Scientist: The target is an HTH tetR-type domain-containing protein from bacteria: MTHKNKTKDILIEVASQLFRIRGYDGVGLNDIIEESGIPKGSLYHYFPKGKEELAIVAINHTKEAVTSEIQKILARFEDPIKALQAHILQLSEHFGELDISGLPIGTIAAEKYSTSEPIRIACQSAFEDWQSTYVNKLLESGYSEQQSKDLSIVINAMVEGGILLSLTTKNGKPLQVIAEQIPLLLIKK

The starting nanobody, numbered sequentially along its chain, is: QVQLVESGGGLVQAGGSLRLSCAASGFTPLIRAMAWFRRAPGKEREFVAAIRRIGNDTFYTDSVKGRFTISRDHAKNTVSLQMNSLRPEDTAVYYCAALTRNVFIPRYQIYWGQGTRVTVSA

Modelled complex:
């Protein structure tokens, strides 16, 4: 049975769009109400703890969607170099086409890590889930557990840095350059 | 769930201008970006321009940069494409598109309008 919660989904999406543009602290609940057309009472029905709870739900939705996308593209290739290059190149295309990126977790993490423990933990969980997709790919490709964990941190950091740079250049070139470095990064296997 | 209605197509001389318009209705708060695509006779649909629903980010295919301008009226959920310095190779059916993130599908979903014909005579 298909379950639809369109009001809740609208609130999450509008909040994600506003947080992307204005940052967490730059967005009030009234901005979300006005932009979504959803009454304040309905917002508090779905998110009794307000903006922080809504932000955590938005972060988790981004985490799950991005994790699923990484898993799909990495599974298309046996070669971990080709798999990781395909993943990073797919990300680069989003900056040269219609912007379909969700909430940029890296920017929210940088903004809130010292002022919201729940948001810090949600962002950490997102990064850990994404690193796990890289770890699993590297393990199945014959890298040791320690190599897989270390390389996955490096890949995550490169991808997040590449996303940040690509936001400022308004094109995917930084991520394309990062994809070109994957063979060198993985050379020790 | 999202409905798109284009307008503004027609016949114009090379060097002339047209303004296309697209109004969105339905679940419009789920839209992340609105875009124009075009399909010339015998060719596949190609990207022309896009604009974020929230924010000022715009994107253009190289062949239209400097000639076409995409803009939006956020209050009316309307996107426009101002096409200047038109060339015969701009002749196509122009489609409005809305890109949403479907929470049940990890990828975005594209909603398409019916298209509006633009003919640029030599």
């Amino acid at each position: 049975m298909t379950h639809k919660n369109k009001t809740k989904d609208i609130l999450i999406e509008v909040a994600s769009q506003l947080f992307r543009i204005r940052g967490y602290d730059g967005v009030g609940l009234n901005d979300i109400i006005e932009e979504s057309g959803i009454p304040k009472g309905s917002l508090y029905h779905y998110f009794p703890k307000g903006k922080e709870e809504l932000a955590i739900v938005a972060i988790n939705h981004t985490k799950e969607a991005v994790t699923s996308e990484i898993q799909k593209i990495l599974a298309r290739f046996e070669d971990p170099i080709k798999a990781l290059q395909a993943h990073i190149l797919q990300l680069s295309e989003h900056f040269g086409e219609l912007d379909i990126s969700g909430l940029p977790i890296g920017t929210i993490a940088a903004e809130k890590y010292s002022t919201s423990e729940p948001i810090r933990i949600a962002c950490q969980s997102a990064f850990e889930d994404w690193q796990s997709t890289y770890v699993n790919k590297l393990l199945e490709s014959g890298y040791s557990e320690q190599q897989s964990k270390d390389l996955s941190i490096v890949i995550n950091a490169m991808v997040e840095g590449g996303i940040l740079l690509s936001l400022t250049t308004k094109n995917g070139k930084p991520l394309q350059v990062i994809a070109e470095q994957i063979p060198l990064l993985l050379i020790k296997k | 769930q999202v409905q798109l209605v284009e307008s503004g197509g027609g016949l114009v001389q090379a060097g002339g201008s047209l303004r296309l318009s697209c109004a969105a209705s339905g679940f419009t708060p789920l839209i992340r970006a609105m875009a124009w695509f075009r399909r010339a006779p015998g060719k596949e649909r190609e990207f022309v321009a896009a604009i974020r629903r929230i924010g000022n980010d715009t994107f253009y295919t190289d062949s239209v940069k400097g000639r076409f301008t995409i803009s939006r009226d956020h209050a009316k959920n309307t996107v426009s494409l101002q096409m200047n310095s038109l060339r015969p190779e701009d002749t196509a059916v122009y489609y409005c598109a809305a890109l949403t993130r479907n929470v049940f599908i990890p990828r975005y979903q594209i909603y398409w309008g019916q298209g509006t014909r633009v003919t640029v005579s030599a």

Colleague: Every complex here is a computed model, and every binding outcome is a prediction drawn from those models, not a measurement.

Scientist: What does the first trial, R53M in CDR2, do?

Colleague: Predicted binding is weaker, so the starting design remains the template, our best design so far. Binder Arg53 forms a salt bridge with target Glu35. Neutral methionine cannot, which may be why the mutant has no reliable placement on the target.

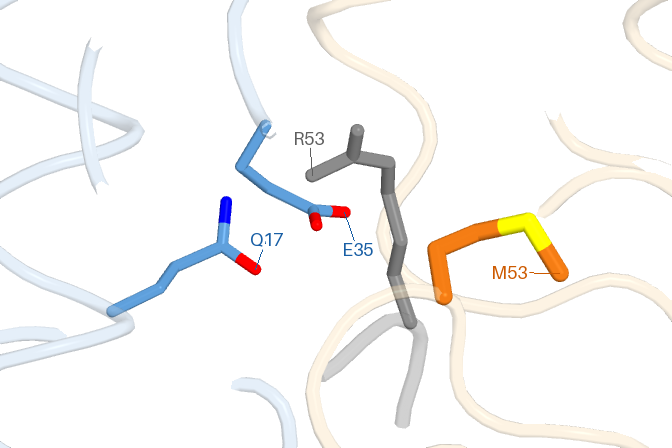
R53M near target Gln17 and Glu35, with the old side chain in gray, the new one in orange and target residues in blue. Each close-up shows one of several predicted models, with close polar atoms joined by dashes; the text goes by what most predictions agree on, which may be fewer bonds.

Scientist: And R52K, next door?

Colleague: The calculation disfavors it. Binder Arg52 lies against the like-charged target Arg20 but makes a salt bridge with target Asp99. Lysine keeps the charge, yet the binding mode becomes uncertain, so positive charge alone seems insufficient in this template.

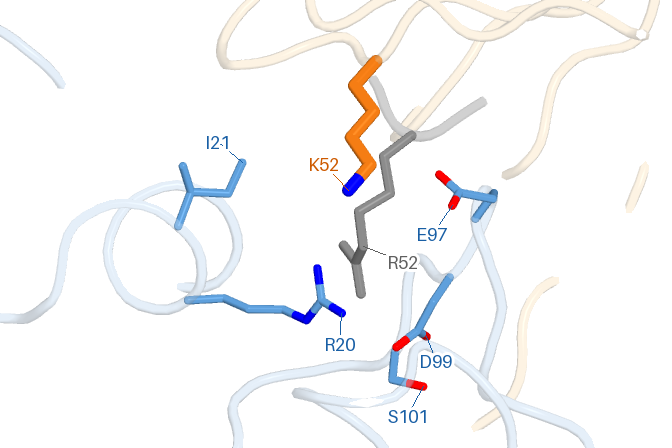
R52K with target Arg20, Ile21 and Asp99.

Scientist: What about D57P, also in CDR2?

Colleague: That is expected to be a weaker binder. It removes a negative charge near target Asp99, which might seem helpful, but no convincing complex emerges. Proline restricts the backbone and may distort the loop.

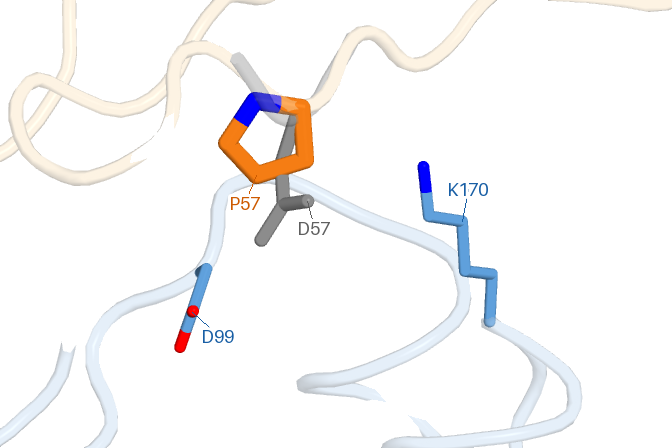
D57P laid onto the earlier design's pose, with target Asp99 and Lys170.

Scientist: How does A33Y in CDR1 fare?

Colleague: Predicted binding is stronger, and this becomes the template. Binder Ala33 only grazes target Asp99, whereas tyrosine rests against target Leu98 and hydrogen-bonds to the Asp99 backbone. A ring tipped with a hydroxyl probably suits this combination of a greasy side chain and exposed backbone.

Elsewhere, binder Pro29, Phe59 and Pro106 gain contacts with target Ser36, Leu98 and Glu69, respectively. Binder Ile31 loses its backbone hydrogen bond to target Gln17, and binder Arg52 loses its packing and salt bridge with Asp99.

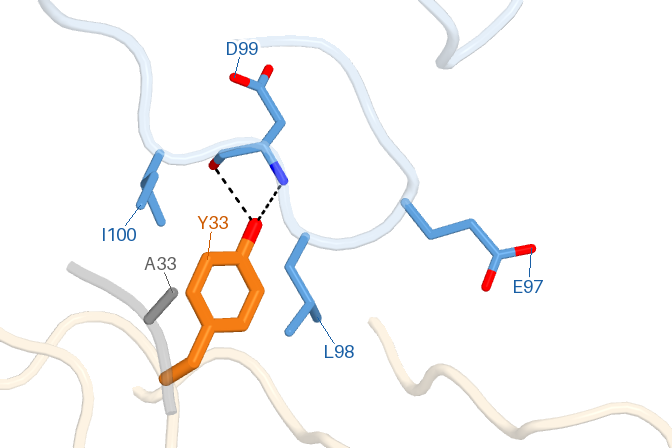
A33Y with target Glu97, Leu98, Asp99 and Ile100.

Scientist: With Tyr33 in place, what does the adjacent R32S do?

Colleague: It is predicted to be tolerated, without displacing the template. Binder Arg32 makes a salt bridge with target Glu13 and a hydrogen bond to the backbone of target Ser101. Serine merely brushes target Gln17, and binder Pro29 leaves target Ser36. The contacts don't explain why these losses cost so little.

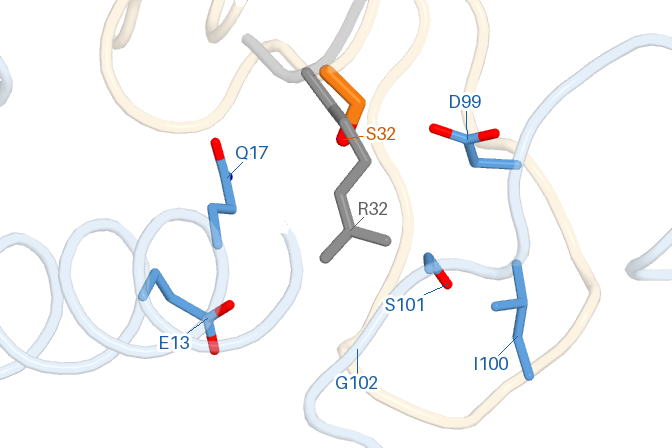
R32S with target Glu13, Gln17 and Ser101.

Scientist: And P106N, in CDR3?

Colleague: Predicted binding is about the same, so proline stays. It lies against target Glu69, while asparagine only skims Glu69 and Ile100. Binder Ile31 regains its hydrogen bond, Arg52 regains its salt bridge and Tyr108 meets target Asp99, but binder Ile54 loses target Ile21. These shifts may cancel out.

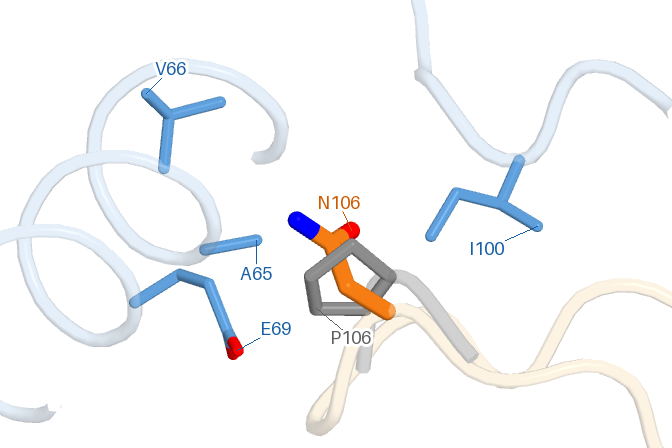
P106N with target Ala65, Val66, Glu69 and Ile100.

Scientist: What happens with R101W in the same loop?

Colleague: The calculation has no real preference, and the template stands. Binder Arg101 hydrogen-bonds to the backbone of target Ile100, whereas tryptophan leans on target Gly102. Binder Arg32 also ends up near the like-charged target Arg20. Packing may roughly compensate for the lost hydrogen bond.

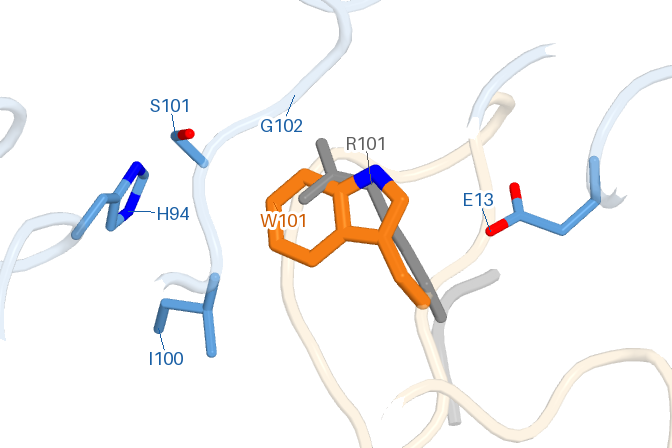
R101W with target Ile100, Ser101 and Gly102.

Scientist: And Y108W, further along CDR3?

Colleague: It is predicted to be severely damaging. Binder Tyr108 sits against target Ile100, and with tryptophan the nanobody cannot be placed with confidence. The larger ring may not fit that space.

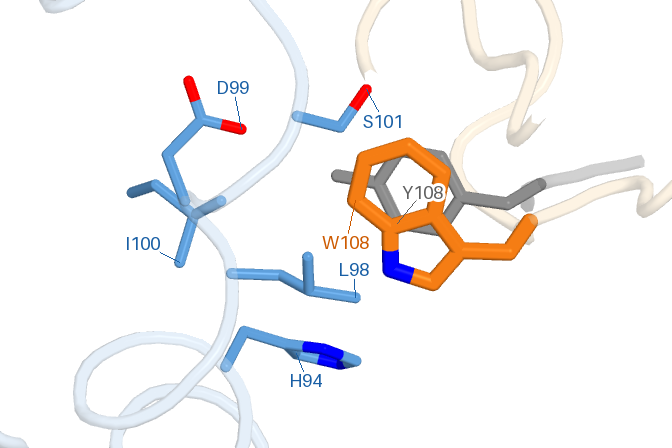
Y108W with target His94, Leu98, Asp99 and Ile100.

Scientist: Back in CDR1, what about I31Q?

Colleague: Predicted binding is weaker. Binder Ile31 makes only glancing contact with target Gln17, and the mutant yields no dependable complex, so the contacts offer little explanation. Isoleucine might help shape the loop.

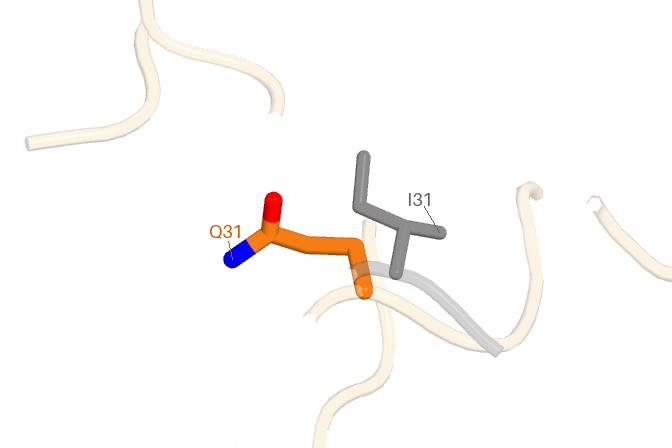
I31Q, with no target residue close enough to be drawn.

Scientist: What does F59K do in CDR2?

Colleague: The mutation is predicted to be neutral and is not carried forward. Binder Phe59 touches target Glu97 and Leu98, while lysine keeps only Glu97. The ring's contact with Leu98 therefore looks dispensable.

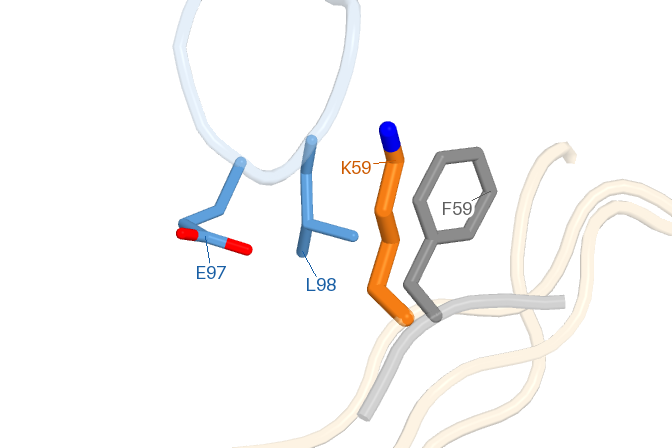
F59K with target Glu97 and Leu98.

Scientist: Returning to binder position 52, how does R52G fare?

Colleague: It is expected to bind about as well, leaving the template unchanged. Here Arg52 touches target Ile21 and sits near target Arg20, while glycine makes no lasting contact. Binder Arg32 switches its salt bridge from target Glu13 to Asp99 and comes near Arg20.

Lysine was tried before A33Y, when Arg52 still paired with Asp99. That difference may explain why the calculation disfavors a conservative mutation there but accepts a drastic one here.

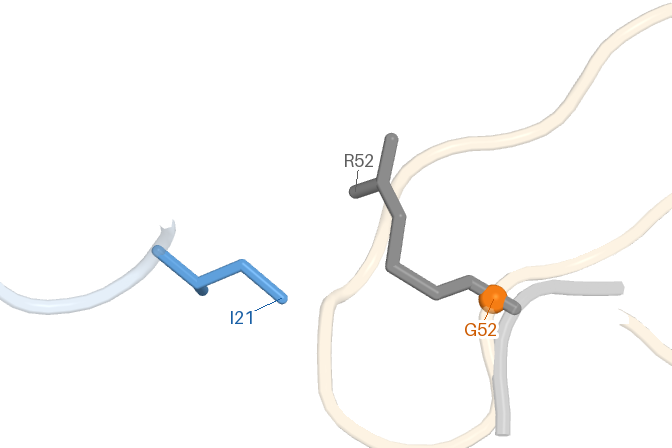
R52G with target Ile21.

Scientist: And Y108S in CDR3?

Colleague: The calculation disfavors it. Serine lacks the ring that meets target Ile100, and the binding mode is left unresolved. Together with the larger penalty for tryptophan, this suggests that tyrosine's size and shape suit the site.

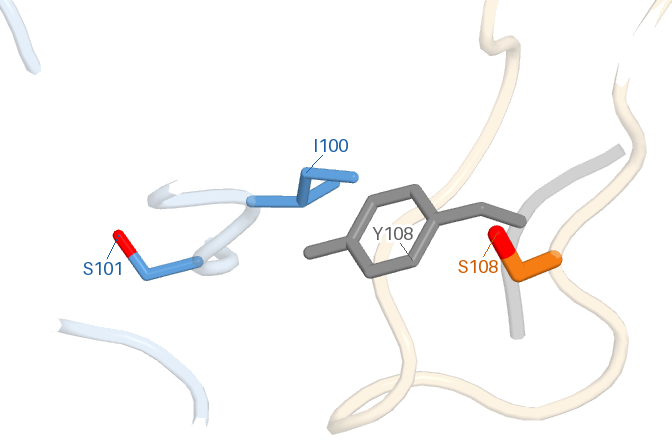
Y108S with target Ile100 and Ser101.

Scientist: What about T100R, also in CDR3?

Colleague: It is predicted to be advantageous and joins the template. Neither threonine nor arginine makes persistent contact with the target. However, binder Arg101 and Pro106 now pack against target Ile100, while binder Phe27 loses target Lys6. The benefit may be indirect, through the way CDR3 settles.

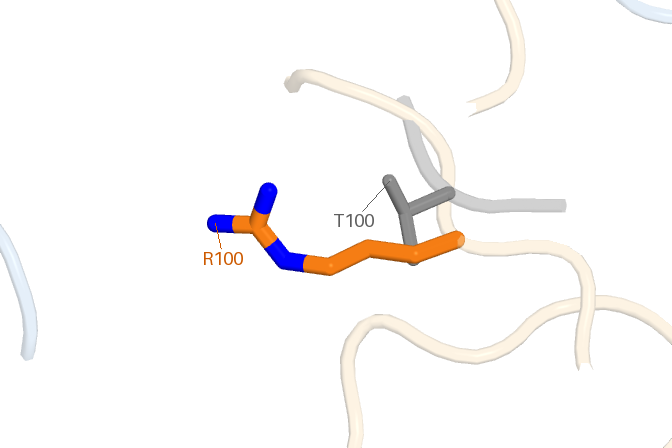
T100R, with no target residue near enough to be shown.

Scientist: On that template, what does F59N do in CDR2?

Colleague: This is expected to be a stronger binder, and it becomes the template. Asparagine gives up phenylalanine's contact with target Leu98, stays against target Glu97 and adds a hydrogen bond to the Glu97 backbone. Neither phenylalanine nor the earlier lysine makes that bond, so the short amide probably supplies the gain.

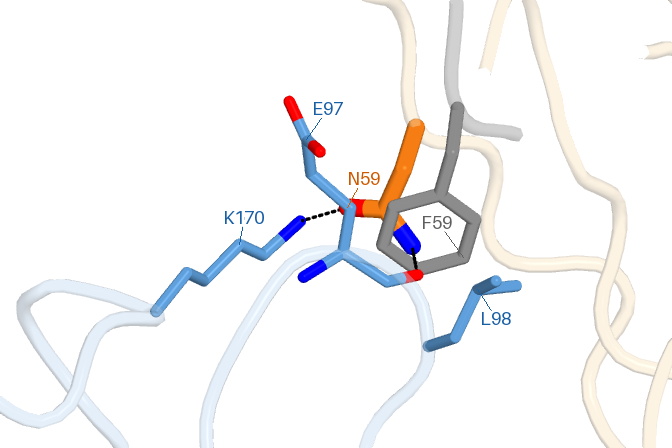
F59N with target Glu97, Leu98 and Lys170.

Scientist: And P29A in CDR1?

Colleague: Predicted binding is far weaker, so proline stays. Binder Pro29 nestles against target Ile10 and Ser36, both in helices, and the alanine mutant has no trustworthy placement. Proline probably provides both packing and loop rigidity, though this trial cannot separate them.

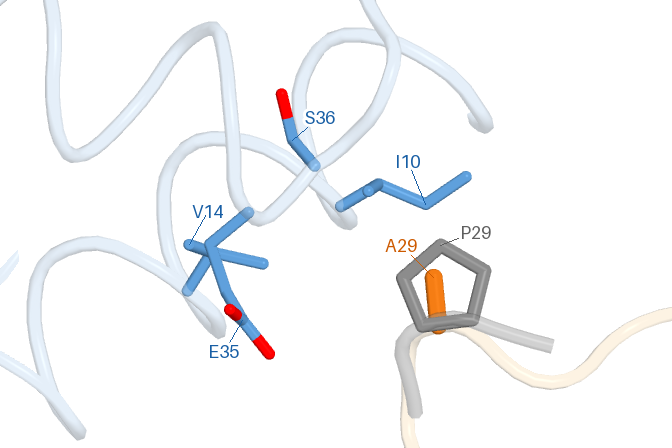
P29A with target Ile10, Val14, Glu35 and Ser36.

Scientist: Which design is best overall?

Colleague: The calculation favors A33Y/F59N/T100R over the start by a large margin, with moderate confidence in the modeled interface. Its sequence is: QVQLVESGGGLVQAGGSLRLSCAASGFTPLIRYMAWFRRAPGKEREFVAAIRRIGNDTNYTDSVKGRFTISRDHAKNTVSLQMNSLRPEDTAVYYCAALRRNVFIPRYQIYWGQGTRVTVSA

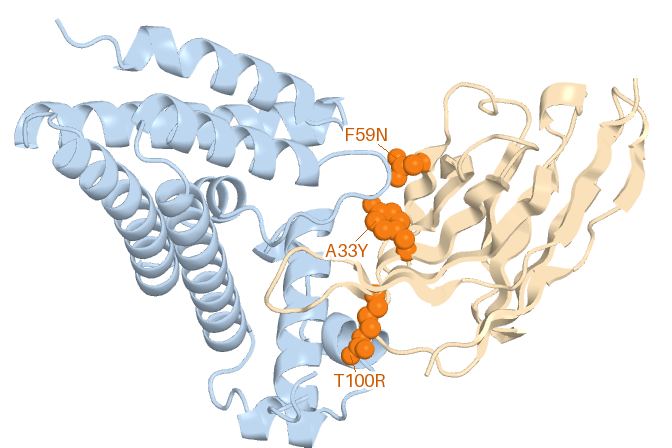
The final complex, with the target in pale blue, the binder in pale orange and the side chains changed by A33Y/F59N/T100R as orange spheres.

Scientist: So what does this target want from a binder?

Colleague: The predictions favor covering the target loop from Glu97 to Ser101 with hydrophobic packing and hydrogen bonds to its backbone. Binder Tyr33, Phe37, Phe47, Leu99 and Tyr108 surround target Leu98, while binder Arg101, Pro106 and Tyr108 meet target Ile100. Tyrosine at binder position 33 and asparagine at 59 reach that backbone, and arginine at 100 seems to help indirectly.

On the target's helices, the predictions favor binder Pro29 against Ile10 and a positive residue at binder position 53 opposite Glu35. Binder Leu30 and Ile54 add nonpolar packing there, though neither is tested. Binder positions 32, 101 and 106 each tolerate the mutation tried, and tolerance at 52 may depend on the template.

The predictions argue against glutamine at binder position 31, lysine at 52 in the starting design, and proline in place of Asp57, which pairs with target Lys170 in the final model. They also disfavor shrinking binder Tyr108 to serine and, most strongly, enlarging it to tryptophan or replacing Pro29 with alanine.